The target was the HRDC domain of exosome complex component 10 homolog from Caenorhabditis elegans.

Target sequence: NTRQDYALTHLFKWRDVVARAEDESPHFVLPNHMMLSLSETLPRDVGGIYACCNPLPYFVKQRTGDILKIIVEARDVKLEK

Starting minibinder sequence: SNETESMLKELRELIERIKNPEARERVLSAFEAFVEDYEENYEALLNLLRKEIKKADPDDQEILIIFHVIIIELNVALQ

Here is the predicted structure of the unmutated complex.
């Protein structure tokens, strides 16, 4: 759905920004399966994010607030009929 | 515009990189329909991409995620 699409695209862009800034591979920052799980689940809090990301990647732990902000924004996306 | 043309070129290149020939053909068909009528075919393309991403092996999945992101960006640019 549109909310899941928003989350996926913004997590993808966030991962790319972090990977470039830290000179790490995108998969080290956030593997695809975790990114997909986050975008499908749209967890409401830090515990939900950690449940989608086990074992917990370093940058997911360090930047959990960024991820939560993206998901909160995704939940706010207006759904069209 | 030059930005829109660049996105379309990148999307076509991504389709060619899909290894699974059946997935490549389904994505190409839906993409060509979207190019013919963006508003009519946008949601059908997104629905197909979501299904293909879940089914794909990791190499094709990477390509399909990038494709999905660019399609959403292109649709915004077409507004």
């Amino acid at each position: 759905n549109t909310r899941q699409d928003y989350a996926l695209t913004h997590l993808f862009k966030w991962r790319d920004v972090v990977a470039r800034a830290e000179d790490e591979s995108p998969h080290f920052v956030l593997p695809n399966h975790m990114m997909l799980s986050l975008s499908e689940t749209l967890p409401r809090d830090v515990g939900g994010i950690y449940a989608c990301c086990n074992p917990l990647p370093y940058f997911v732990k360090q930047r959990t607030g960024d991820i939560l902000k993206i998901i909160v924004e995704a939940r706010d996306v207006k759904l069209e009929k | 515009s030059n930005e829109t043309e660049s996105m379309l070129k990148e999307l076509r290149e991504l389709i060619e990189r899909i290894k699974n020939p059946e997935a490549r053909e389904r994505v190409l068909s839906a993409f060509e329909a979207f190019v013919e009528d963006y508003e009519e075919n946008y949601e059908a393309l997104l629905n197909l991409l979501r299904k293909e991403i879940k089914k794909a092996d990791p190499d094709d999945q990477e390509i399909l995620i990038i494709f999905h992101v660019i399609i959403i960006e292109l649709n915004v640019a077409l507004q």

All structures and outcomes here were computed rather than measured, so every statement about binding is a prediction.

The first mutant, Glu73Leu, replaced a glutamate on binder helix 4 that lay against the target's Lys13 and formed a salt bridge with it. Predicted affinity was lower, and the starting design remained the running best. Leucine still touched Lys13 but could not pair with its charge, which probably explained the loss. The binder's Ile72 also lost contact with target Thr9.

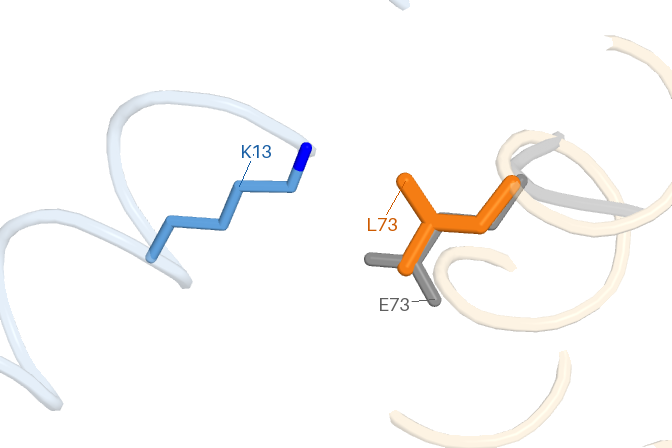
Glu73Leu beside target Lys13, with the old side chain in gray, the new one in orange and the target in blue. The close-ups each come from a single predicted structure, whose polar contacts are dashed; only those that persist from model to model count as bonds in the text.

Arg50Ser, on binder helix 3, removed an arginine that formed a salt bridge with target Asp5. Predicted binding was about the same, and the change was not kept. Serine made no lasting contact, and binder Gln61 left target Leu36. A salt bridge appeared between binder Lys54 and target Glu40, however, and may have offset those losses.

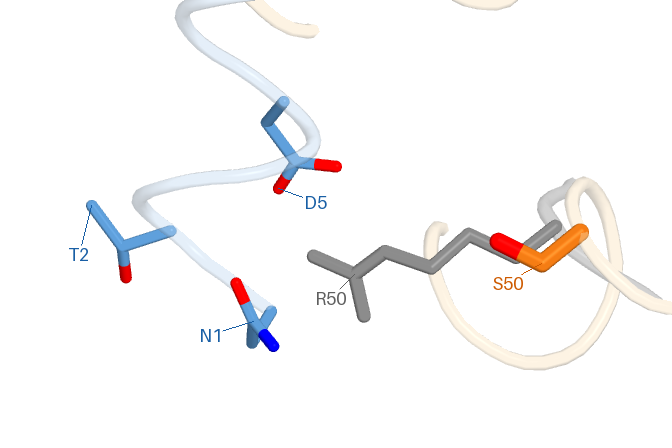
Arg50Ser with target Asn1, Thr2 and Asp5.

Lys54Arg exchanged a helix 3 lysine that, in the running best, only grazed target Glu40. The mutant left predicted affinity essentially unchanged and was set aside. Arginine found no steady partner, so little seemed to have been gained or lost.

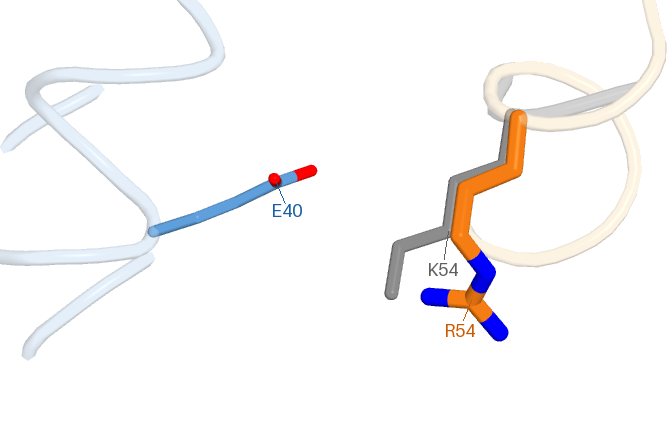
Lys54Arg near target Glu40.

Val69Ala+Glu73Thr altered two helix 4 residues: the valine had rested on target Thr9 and Phe12, and the glutamate had paired with target Lys13. Together they were predicted to weaken binding, and neither was kept. Alanine reached only Phe12, while threonine offered Lys13 a hydrogen bond in place of the salt bridge. Binder Gln61 and Ile65 both lost target Leu36, although binder Glu62 gained a salt bridge to target Arg15. Thinner packing, the missing charge or both could have been responsible.

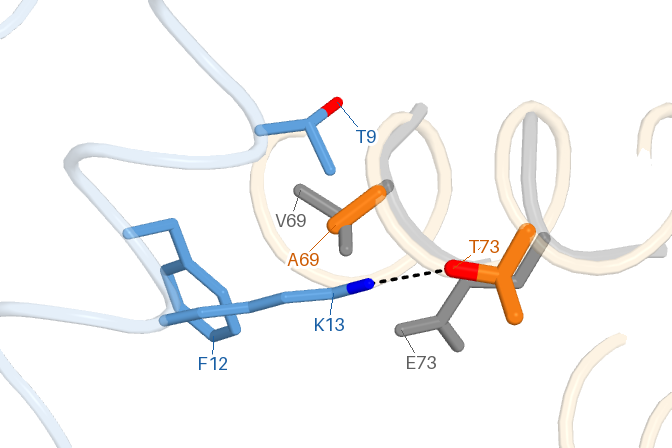
Val69Ala+Glu73Thr with target Thr9, Phe12 and Lys13.

Glu36Pro+Glu73Leu combined a change on binder helix 2, where Glu36 had no regular contact with the target, with another replacement of the glutamate paired to target Lys13. Predicted affinity was again lower, so the starting design stood. Proline made no steady contact, and leucine simply lay against Lys13. Proline can disrupt a helix, but the earlier result for Glu73Leu alone suggested that the lost salt bridge was explanation enough.

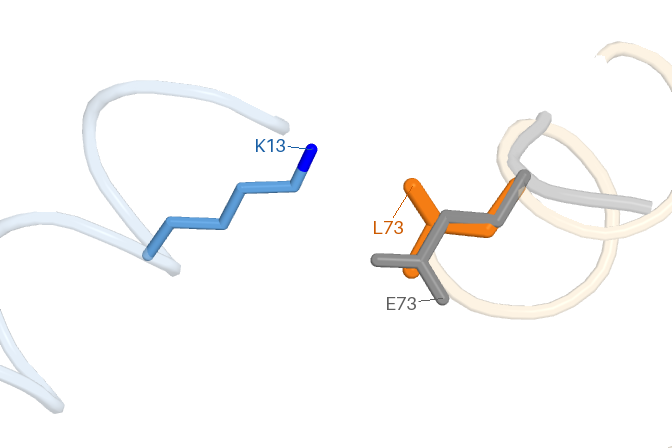
The Glu73Leu change of this mutant, next to target Lys13.

Ile65Val shortened a helix 4 side chain nestled among target Phe12, Asn32, Met35 and Leu36. There was no appreciable shift in predicted binding, and isoleucine stayed. Valine held only Phe12 and Asn32, binder Ile53 and Gln61 came away from target Leu36, and binder Val69 traded target Thr9 for Leu8. The contacts did not explain why so much lost packing was tolerated.

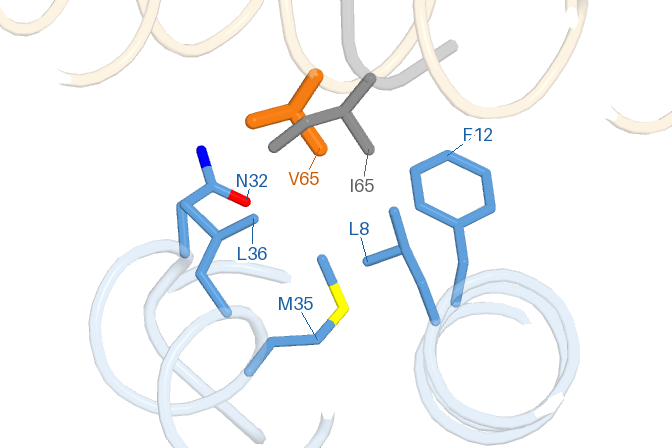
Ile65Val among target Leu8, Phe12, Asn32, Met35 and Leu36.

Ile72Phe put an aromatic ring on helix 4 where isoleucine had touched target Asp5 and Thr9. Predicted affinity was far higher, and this mutant became the running best. Phenylalanine retained both contacts and also reached target Tyr6, so the gain probably came from a broader side chain covering more of the target helix and meeting another ring. Elsewhere, binder Lys54 and Glu62 formed salt bridges with target Glu40 and Arg15, respectively, binder Glu73 met target Thr9, and binder Gln61 left target Leu36.

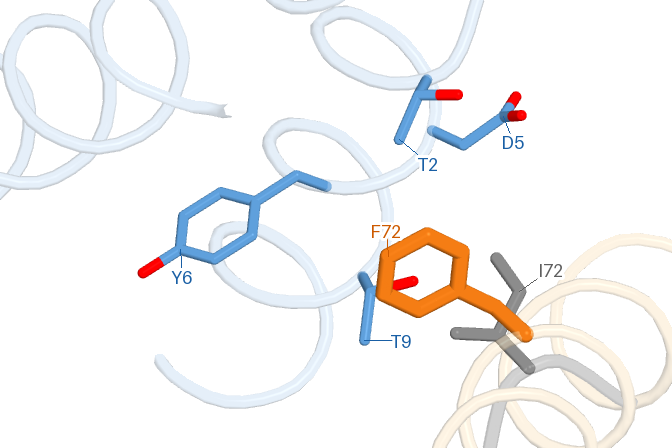
Ile72Phe with target Thr2, Asp5, Tyr6 and Thr9.

His68Phe+Phe72Tyr changed neighboring turns of helix 4. The histidine had been hydrogen-bonded to target Asp5 and had lain against both Asp5 and Leu8, while the phenylalanine had covered target Asp5, Tyr6 and Thr9. The pair was predicted to strengthen binding slightly, and both changes were carried forward. Each new ring packed against the same residues as its predecessor, though the hydrogen bond disappeared and binder Glu73 lost target Thr9. A more hydrophobic neighbor may have suited Leu8, but this mutant alone could not separate the two changes.

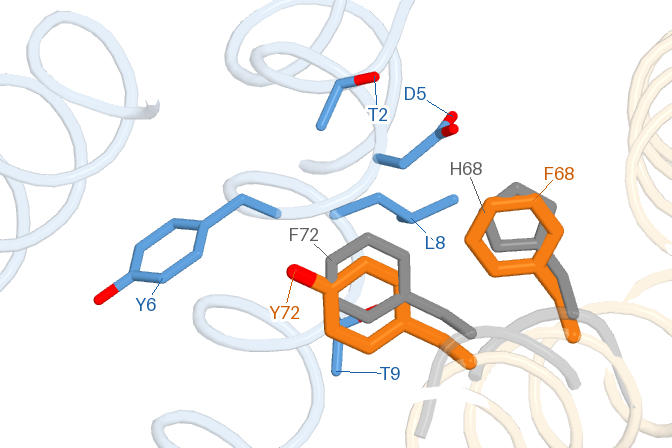
His68Phe+Phe72Tyr with target Thr2, Asp5, Tyr6, Leu8 and Thr9.

Ile66His replaced a helix 4 isoleucine that leaned on target Phe12. Predicted affinity was higher, and His66 joined the running best. Histidine touched the same phenylalanine, and binder Val69 gained contact with target Lys13. A flat imidazole ring may have fitted against Phe12 better than a branched aliphatic chain, although the contacts alone did not establish that.

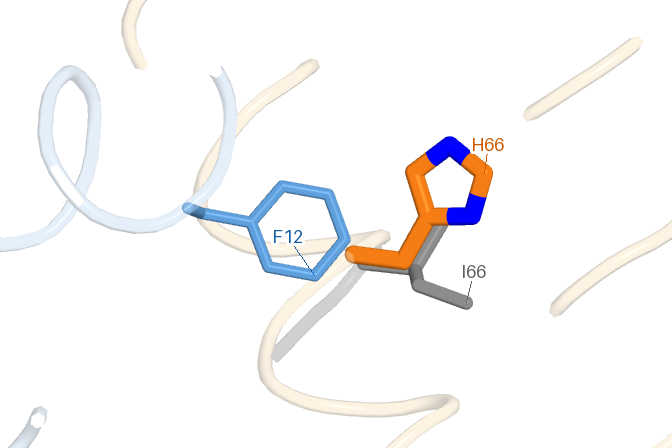
Ile66His beside target Phe12.

Arg50Lys returned to the helix 3 arginine paired with target Asp5. Predicted binding held level, so arginine was retained. Lysine made the same salt bridge. Since serine had also been tolerated here, the position appeared to place few demands on its side chain.

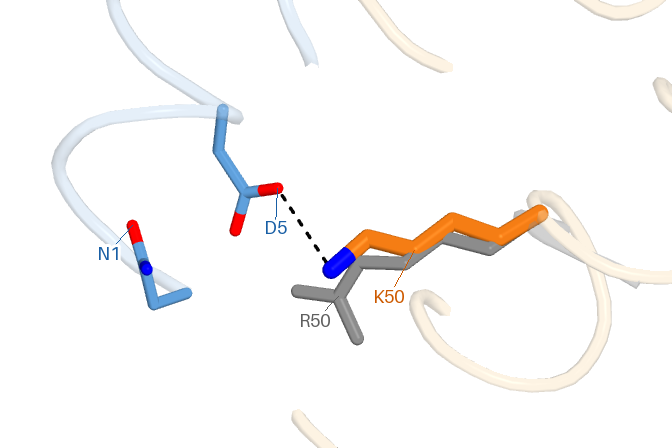
Arg50Lys with target Asn1 and Asp5.

His66Lys+Tyr72Ile exchanged the binder ring on target Phe12 and the one spanning target Asp5, Tyr6 and Thr9. This mutant was predicted to weaken binding greatly, and the running best kept both rings. Lysine still touched Phe12, but isoleucine reached only Thr9. Binder Phe68 picked up target Thr9, while binder Val69 lost target Lys13. Given the large effect of Ile72Phe, losing the ring at position 72 was probably a major cause, though removing His66 may have added to it.

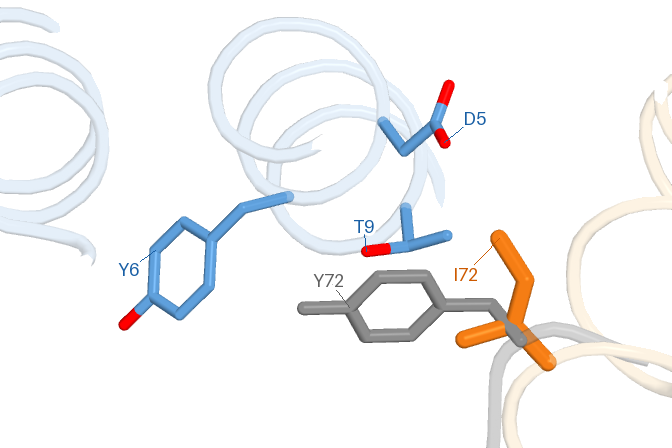
The Tyr72Ile change of this mutant, with target Asp5, Tyr6 and Thr9.

Leu46Asn+Phe68Lys put polar residues in place of a helix 3 leucine that just brushed target Asp5 and the helix 4 ring that lay on target Asp5 and Leu8. Predicted affinity hardly moved, and neither change was adopted. Asparagine formed a hydrogen bond to Asp5, and lysine formed a salt bridge with it while still touching Leu8. Meanwhile, binder Arg50 and Lys54 lost their salt bridges, and binder Val69 left target Lys13. The new polar contacts seemed to substitute for existing ones without adding to them.

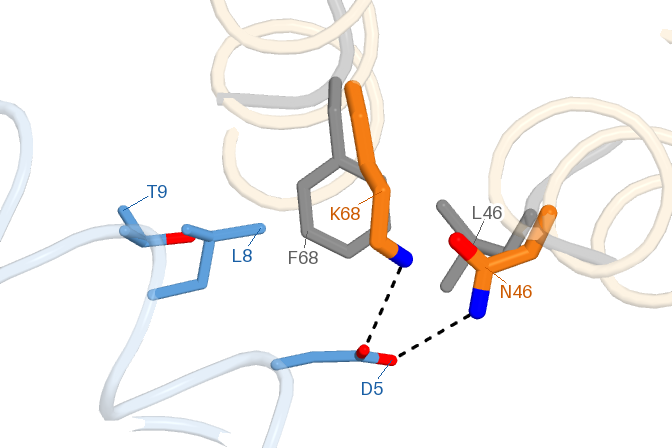
Leu46Asn+Phe68Lys with target Asp5, Leu8 and Thr9.

Tyr72Phe removed the hydroxyl from the binder ring lying across target Asp5, Tyr6 and Thr9. The two versions were about equal in predicted affinity, and tyrosine stayed. Phenylalanine made the same contacts, suggesting that the ring mattered and the hydroxyl did not. This also pointed to His68Phe as the likelier source of the earlier slight gain, although His66 had been added since.

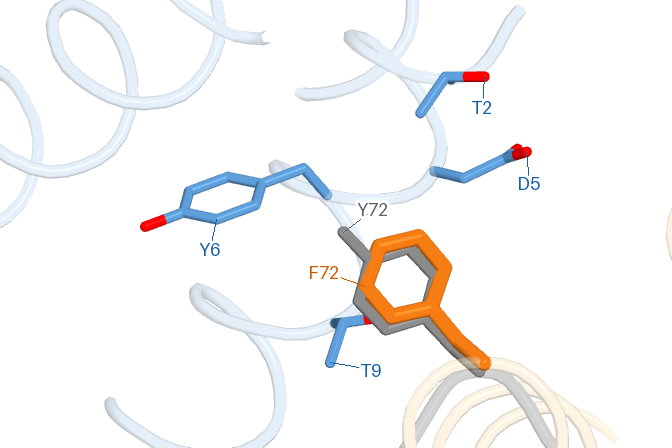
Tyr72Phe with target Thr2, Asp5, Tyr6 and Thr9.

Glu73Asp shortened the acidic helix 4 residue that both lay against target Lys13 and paired with its charge. It made little difference to predicted binding and was not carried forward. Aspartate gave up the packing but preserved the salt bridge. Leucine had done the opposite and fared worse, so charge appeared to be the useful feature here.

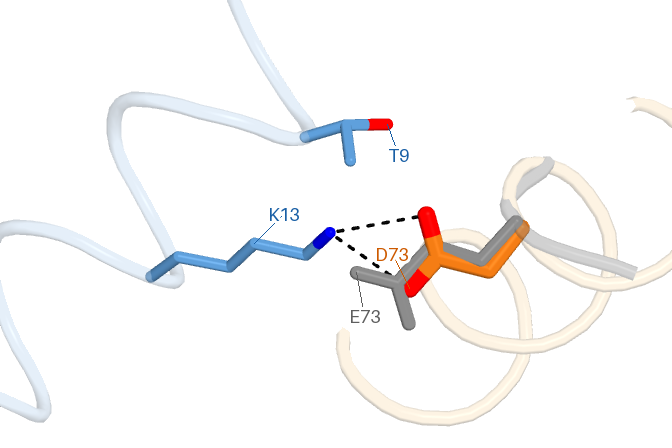
Glu73Asp with target Thr9 and Lys13.

Lys54Arg was tried again, now in a design where the helix 3 lysine formed a salt bridge with target Glu40. Predicted affinity was much the same, and lysine remained. Arginine reproduced the bridge, suggesting that either positive side chain could serve.

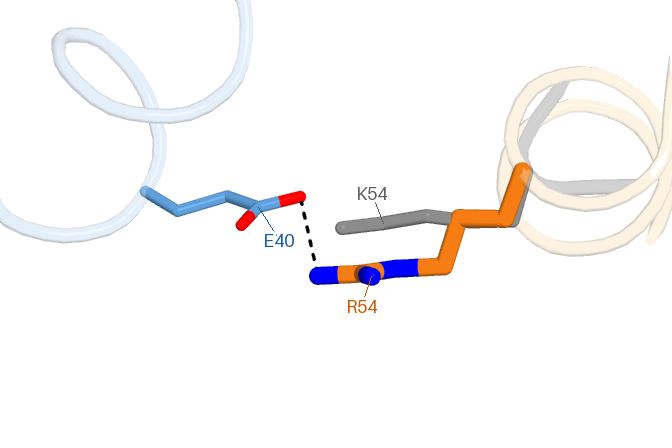
Lys54Arg beside target Glu40.

The best design overall was Ile66His+His68Phe+Ile72Tyr. Its predicted affinity was far higher than that of the starting design, and its interface was modeled with confidence.

Final sequence: SNETESMLKELRELIERIKNPEARERVLSAFEAFVEDYEENYEALLNLLRKEIKKADPDDQEILIHFFVIIYELNVALQ

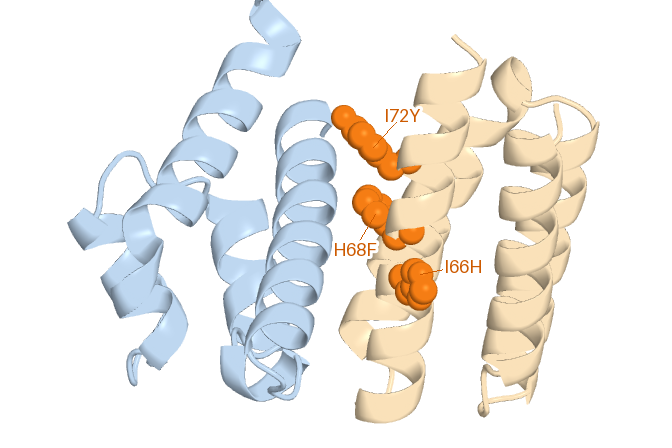
The whole final complex, with the target in pale blue, the binder in pale orange and the side chains changed by Ile66His+His68Phe+Ile72Tyr as orange spheres.

The predictions favored an interface carried mainly by binder helix 4. The clearest preference was for an aromatic ring at position 72, either phenylalanine or tyrosine, spanning target Asp5, Tyr6 and Thr9. They also favored histidine over isoleucine at position 66 against target Phe12, and an acidic residue at position 73 to pair with target Lys13. Phenylalanine at position 68, over target Asp5 and Leu8, probably helped slightly, though lysine was tolerated there alongside binder Asn46. Binder Ile65 and Val69 supplied hydrophobic packing around target Phe12, with valine also acceptable at position 65.

On binder helix 3, Arg50 and Lys54 paired with target Asp5 and Glu40, but none of the changes tried there appreciably shifted predicted affinity. The predictions argued against returning to isoleucine at position 72 or removing the negative charge at position 73. Alanine at binder position 69, lysine at 66 and proline at 36 appeared only in double mutants with lower predicted affinity, so they warranted caution, although their individual effects remained unknown.